# Editing a minibinder against a beta/gamma crystallin domain

Target, from a jawed-vertebrate beta/gamma crystallin 'Greek key' domain-containing protein: MAKIIFYEDRNFQGRHYECSNDCADLSPYFSRCNSMRYRGGNYRMKIYERPDFGGQMMEFMDDCPSVYDRFRYRDIHSCHVMDGYWTFYEHPNYRGRQYFMRPGEYKRYSDWGGFNSTIGSFRRMRDF

Starting binder: GEKERQKRLIKFFMELIPLFLKFKRAIFEINSLSDNTIRLKILIDSEKKLKDLLKELSKVAKKFGYKYKIAKNELKPGRKGKVEIELIR

Modelled complex:
Amino acid sequence: MAKIIFYEDRNFQGRHYECSNDCADLSPYFSRCNSMRYRGGNYRMKIYERPDFGGQMMEFMDDCPSVYDRFRYRDIHSCHVMDGYWTFYEHPNYRGRQYFMRPGEYKRYSDWGGFNSTIGSFRRMRDF
Amino acid sequence: GEKERQKRLIKFFMELIPLFLKFKRAIFEINSLSDNTIRLKILIDSEKKLKDLLKELSKVAKKFGYKYKIAKNELKPGRKGKVEIELIR
Repeated sequence: MAKIIFYEDRNFQGRHYECSNDCADLSPYFSRCNSMRYRGGNYRMKIYERPDFGGQMMEFMDDCPSVYDRFRYRDIHSCHVMDGYWTFYEHPNYRGRQYFMRPGEYKRYSDWGGFNSTIGSFRRMRDF
Repeated sequence: GEKERQKRLIKFFMELIPLFLKFKRAIFEINSLSDNTIRLKILIDSEKKLKDLLKELSKVAKKFGYKYKIAKNELKPGRKGKVEIELIR
């Protein structure tokens, strides 16, 4: 989930407040704001049951610690990384072999360097 | 005074948020460097998106008395790049 952090002092110092949704309502919570930063960006990815964007599809804008729990499959055969950079992991909970996923179309698992379609988790690369 | 400056700054920050979120691939920081100077840092992935962002930024900034200039541009073809924008009042 993307967050905006408001800091009372310059250079991201001092008391801070986080907002994940409608941030227009934050003005009652502070009378000073001299810096702010966005923790996250737009992140959008579609994963697919079959190669070439076939079969069941699910869209994600946030981390997925267990692909099976959300997608009902232990693998991903194709994906379209529409926004943001992502890391795919072989096992649930961000474990095992990792694959760096830049924006683009991946018609089959070999397109991201995988030896098979097994992907147990994935998460956004939010650091800049 | 300081109280008036803070009210203006908070209002300006609140107007900038939806602008930056509109450009889905933007990551941003806003830092008040002085009473009259604000530094924006963004991550963006195309010159077209940057041009569109600057057009909208100019409109919002003008409402609050700011002019902008590009302080640093590390954007490269086909890659996300950091762009620093200075707003001066």

The binder's first strand pairs with the target's N34–Y38 strand through backbone hydrogen bonds. Alongside it, the binder's first helix covers target I4, F6, F30 and M36. Binder E2, E29 and D35 form salt bridges with target R32, R37 and R10, respectively.

All complexes here are models, so every binding outcome is predicted rather than measured. Each trial edits the best design so far, the incumbent, and is compared with it.

## Trial 1: Q6S, F23T, I30W

Together, Q6S, F23T and I30W are predicted to weaken binding. Binder Q6 normally hydrogen-bonds to target C33 and N34, I30 pairs with target M36, and F23 has no stable partner. Serine may be too short or tryptophan too bulky, but the variant cannot be placed reliably enough to tell.

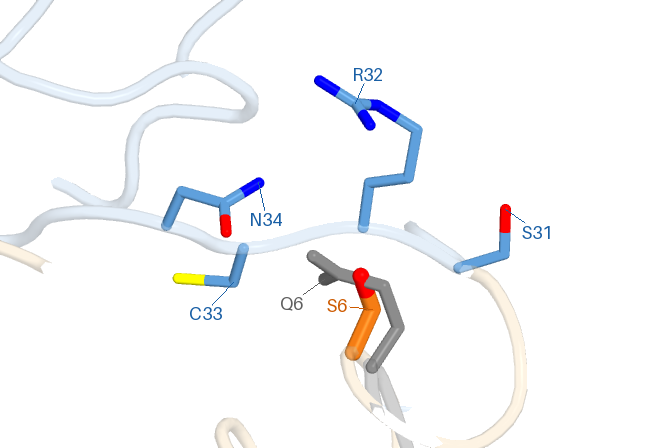
Q6S overlaid on the earlier pose near target S31–N34, with the old side chain gray, the new orange and target residues blue. Here and below, any dashes link polar atoms that lie close in one sampled model; the description keeps to bonds found in a majority of the models.

## Trial 2: L21Y

L21Y leaves computed binding about level. The helix leucine has no consistent contact, while tyrosine grazes target I4, N21 and C23. The pose shifts and binder M14 trades target F6 and F30 for D25, so gains may offset losses.

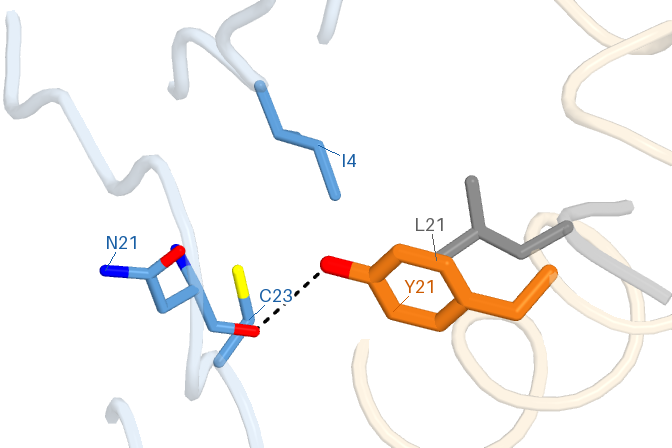
L21Y in the new pose, beside target I4, N21 and C23.

## Trial 3: F23Y

With F23Y, the modelled interface is no better or worse. Although the pose moves, neither ring holds a target contact, which probably leaves the added hydroxyl nothing to do. The starting design remains the incumbent.

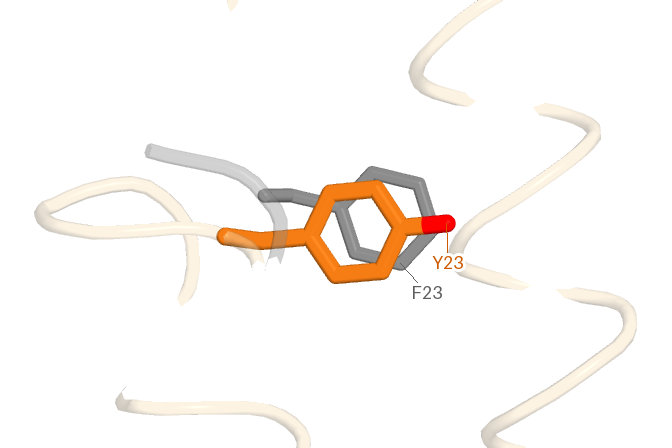
F23Y, with no target residue close enough to draw.

## Trial 4: R25I

R25I is predicted to strengthen binding greatly and is carried forward. This loop residue hardly meets the target: arginine skims Y85 and P103, isoleucine Y38. Its neighbours gain more, as binder A26 forms a backbone hydrogen bond with target G40 and I27 settles against target R39. The benefit plausibly comes from reseating the loop and extending the strand pairing.

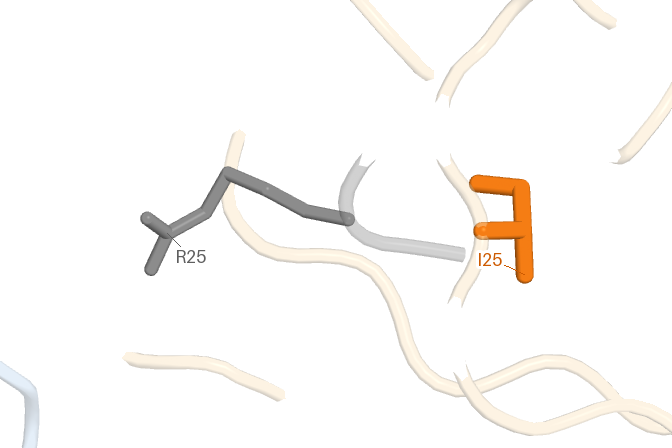
R25I in the new pose, with no target residue near enough to show.

## Trial 5: A26P, I27G, L43I

Combining A26P, I27G and L43I makes little difference to computed binding. Proline keeps the backbone bond to target G40, and I43 still meets target F128. Glycine gives up most of I27's packing against target R39, R126 and F128, perhaps compensated by rearranged helix contacts.

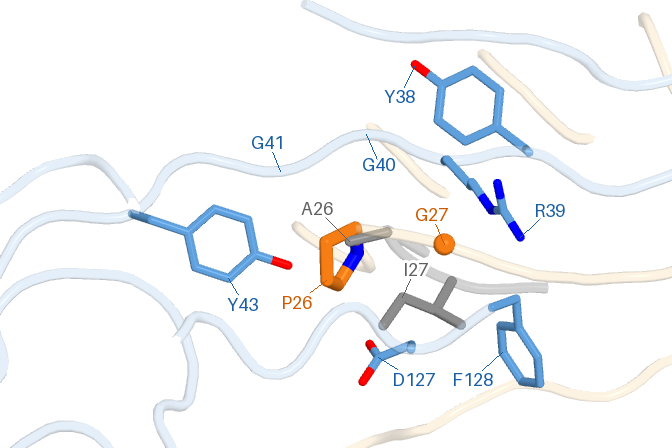
I27G and A26P near target Y38–G41 and F128.

## Trial 6: E2D

E2D ties with the incumbent by the score. The shorter acid still forms the salt bridge from the helix to target R32, so the extra reach appears unnecessary.

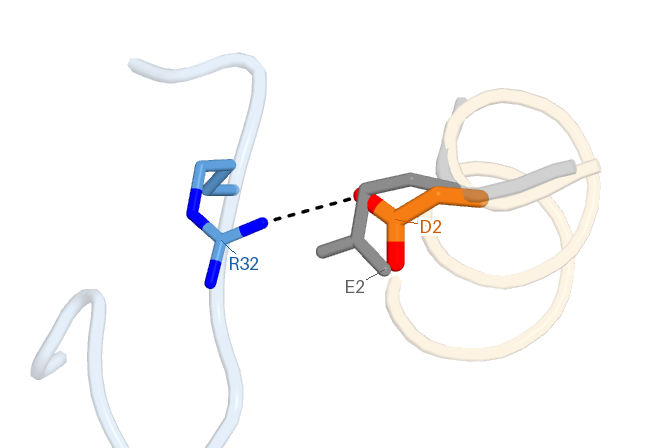
E2D beside target R32.

## Trial 7: S32A

Computed binding holds steady with S32A. This strand position hydrogen-bonds to target R10 and N34 through its backbone, and alanine preserves both bonds, suggesting the hydroxyl is dispensable.

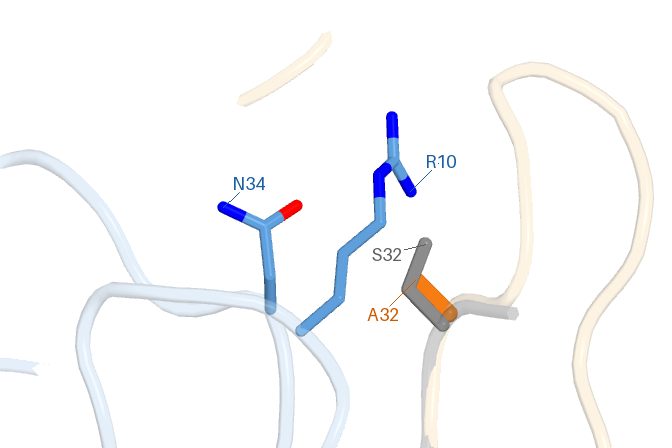
S32A with target R10 and N34.

## Trial 8: I17L, D35Y, K82Y

The modelled interface deteriorates sharply with I17L, D35Y and K82Y. Binder residue 17 moves from target F6 and M36 to I4. Neither tyrosine finds a lasting partner, so D35's salt bridge to target R10 and K82's packing against target F128 both disappear. Any of these losses could contribute.

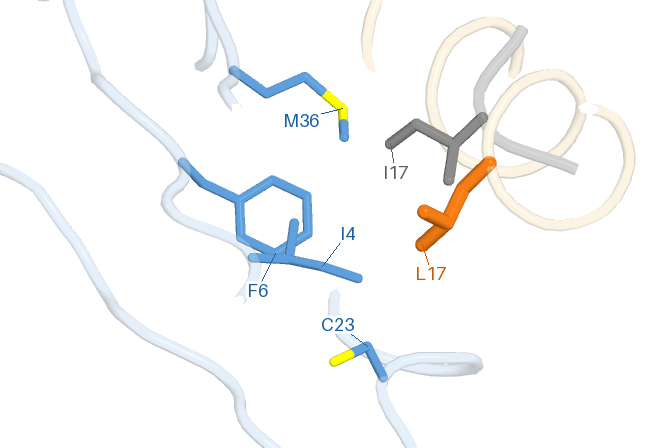
I17L among target I4, F6, C23 and M36.

## Trial 9: K80P

Computed binding goes up with K80P, which joins R25I in the incumbent. Lysine rests against target Y85, whereas proline meets both Y85 and M125. Binder L43 also gains Y85, and the L33 backbone bonds to target R10. A compact nonpolar ring probably suits the tyrosine and methionine surface, and may stiffen the loop.

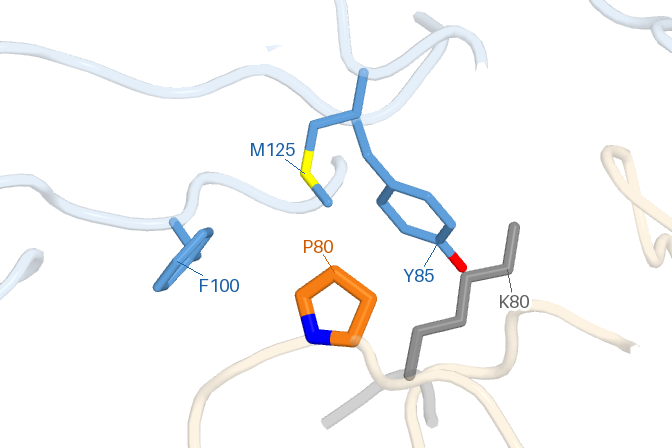
K80P near target Y85, F100 and M125.

## Trial 10: L21Y, F28V, R79M

The variant carrying L21Y, F28V and R79M is inferior by the score. Valine retains strand pairing with target Y38 but loses phenylalanine's reach to M36, and methionine drops R79's contact with target F100. Binder residue 21, by now against target Y38, adds target A2 as tyrosine, apparently too little compensation.

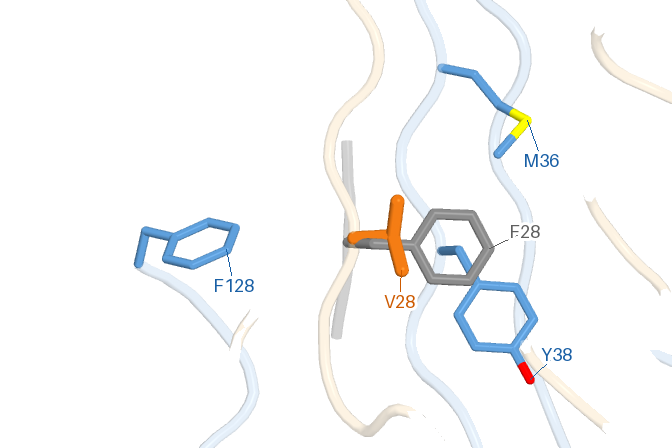
F28V with target M36, Y38 and F128.

## Trial 11: E29L

E29L is predicted to weaken binding. In the incumbent, this strand glutamate bridges target R37 and R39. Leucine still lies against target F12, R37 and F128 but cannot form salt bridges, which points to charge as the missing ingredient.

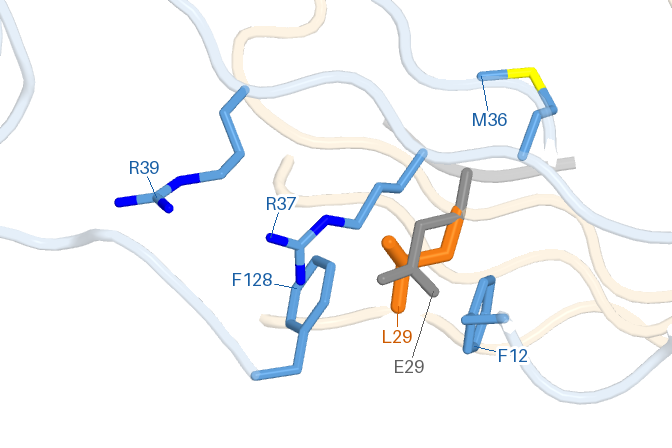
E29L among target F12, R37, R39 and F128.

## Trial 12: S32E

S32E produces no clear change in computed binding. Glutamate gains a salt bridge to target R10, but the backbone bonds from binder residues 32 and 33 to that arginine vanish. It looks like an even exchange.

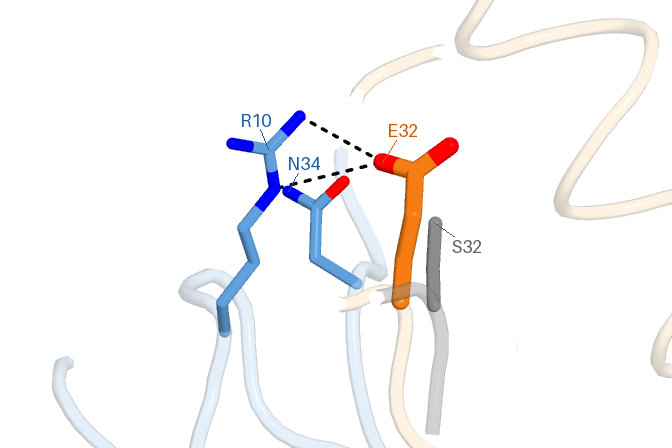
S32E beside target R10 and N34.

## Trial 13: P18A, L33E, K41R

P18A, L33E and K41R together match the incumbent by the score. Binder residue 18 stays out of contact, and arginine meets target F128 as lysine does. Residue 33 loses its backbone bond to target R10, but binder S32 and S34 gain bonds there, possibly balancing it.

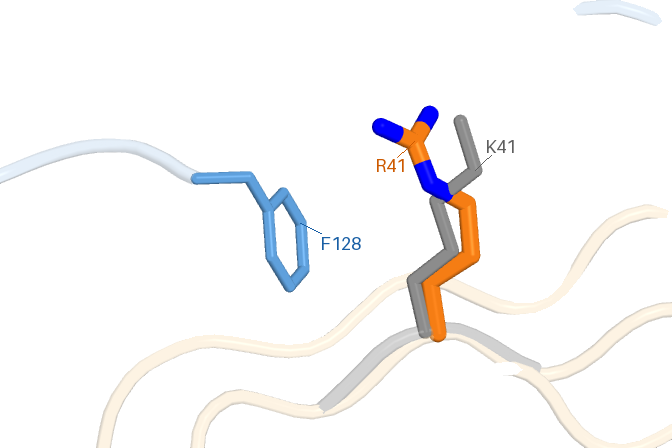
K41R against target F128.

## Trial 14: Q6M, I25F, E29W

Computed binding goes down steeply with Q6M, I25F and E29W. Methionine forfeits Q6's hydrogen bonds to target C33 and N34, while residue 25 still only brushes target Y38. Tryptophan bonds to target D127 but sacrifices the bridges to R37 and R39. That echoes E29L, though its share of the loss is not isolated.

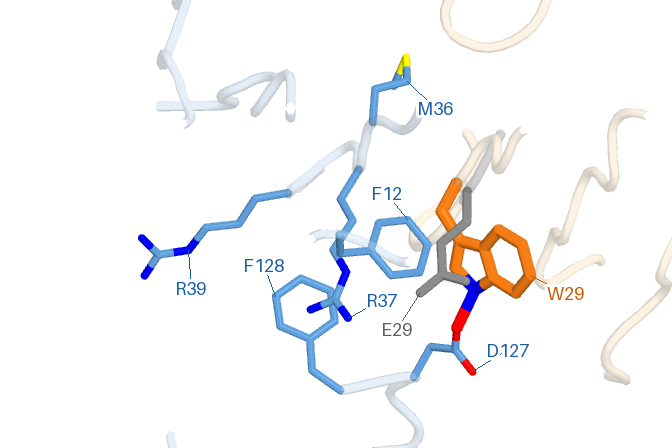
E29W among target F12, R37, R39 and D127.

## Trial 15: K41D, I42K, R79L

With K41D, I42K and R79L, the modelled interface deteriorates. Binder residue 41 leaves target F128, although K42 picks it up and bonds to the target D127 backbone. Leucine loses R79's contact with target F100, as methionine does in trial 10. Arginine may suit that aromatic ring, but helix contacts also rearrange, obscuring the cause.

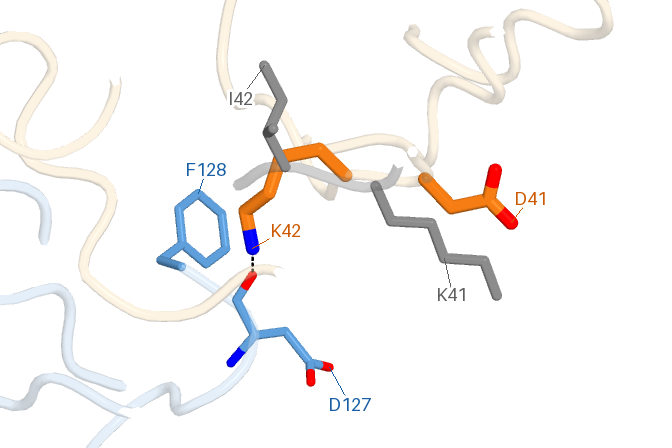
I42K and K41D near target D127 and F128.

## Trial 16: E2W, Q6L, F13V

E2W, Q6L and F13V are jointly predicted to strengthen binding, and all enter the incumbent. Tryptophan trades the salt bridge to target R32 for packing against S31. Leucine exchanges Q6's hydrogen bonds for contact with target S27 and F30. Valine keeps target M36, releases C33–S35 and gains F6.

Binder I10 also reaches target F6, and M14 reaches target C23. The smaller residue 13 may let the helix settle into a more hydrophobic fit, but the credit belongs to the set.

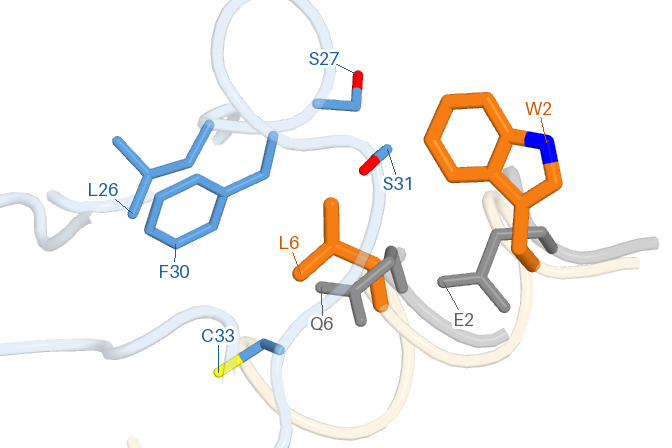
Q6L and E2W in the new pose, near target S27, F30 and S31.

## Trial 17: E29Q, L33F, K82L

The combination of E29Q, L33F and K82L is far inferior by the score. Binder residue 33 goes from grazing target R10 to lying along C33–M36, and residue 82 keeps target F128. Glutamine, though similar in size to glutamate, loses the bridges to target R37 and R39, and binder A26 loses its backbone bond, by now to target G41. Lost charge is again a likely contributor.

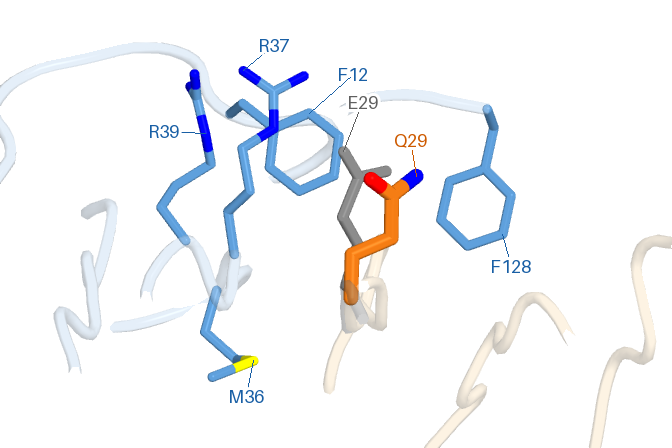
E29Q with target F12, R37, R39 and F128.

## Trial 18: D45Q

D45Q is predicted to weaken binding severely. In the incumbent, this loop aspartate hydrogen-bonds to target Y85 and forms a salt bridge with R102, while its backbone bonds to both. Glutamine retains only the packing and the backbone bond to Y85, and binder P80 loses target M125. The network seems to need a short, charged side chain.

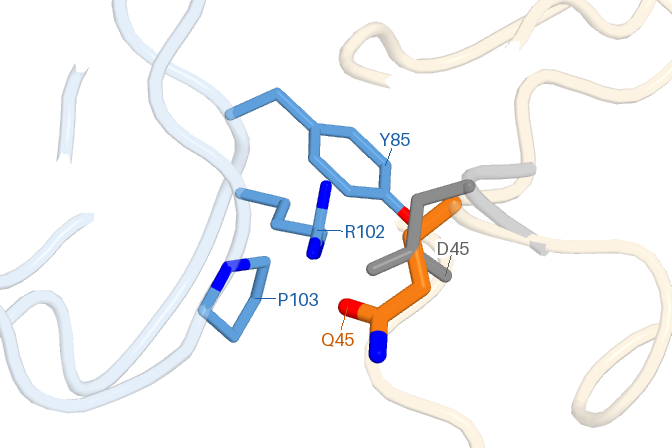
D45Q beside target Y85, R102 and P103.

## The final design

The best design carries E2W, Q6L, F13V, R25I and K80P. Its interface is confidently modelled, and its predicted binding is far stronger than the starting binder's.

Final sequence: GWKERLKRLIKFVMELIPLFLKFKIAIFEINSLSDNTIRLKILIDSEKKLKDLLKELSKVAKKFGYKYKIAKNELKPGRPGKVEIELIR

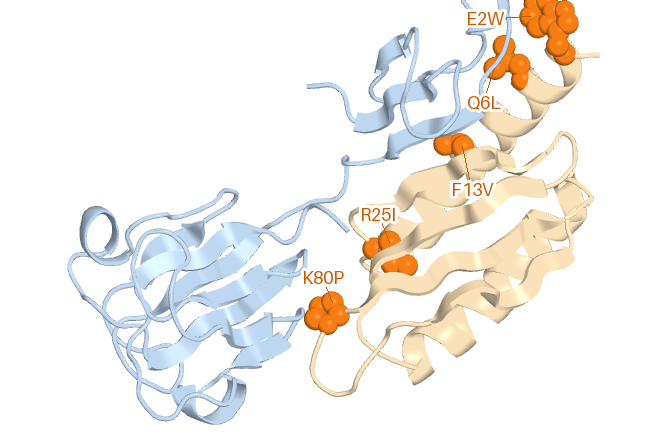
The final complex, with the target pale blue, the binder pale orange and the changed side chains as orange spheres.

## What this target wants

The predictions favor a binder strand whose residues 28, 30 and 32 pair with target Y38, M36 and N34, with hydrophobic F28 and I30 covering M36. They favor acids facing target arginines: E29 at R37 and R39, and D45 at R102. In the binder's loops, isoleucine is preferred to arginine at 25, and proline to lysine at 80. On the helix, W2, L6 and V13 are favored as a group, with I10 and I17 completing the nonpolar face.

The clearest thing to avoid in these models is neutralizing binder E29 or D45. Shrinking F28 or replacing I17, D35 or R79 also looks risky, though that evidence comes only from combined edits. Binder position 32 accepts alanine or glutamate, and tyrosine at 21 or 23 brings no predicted gain.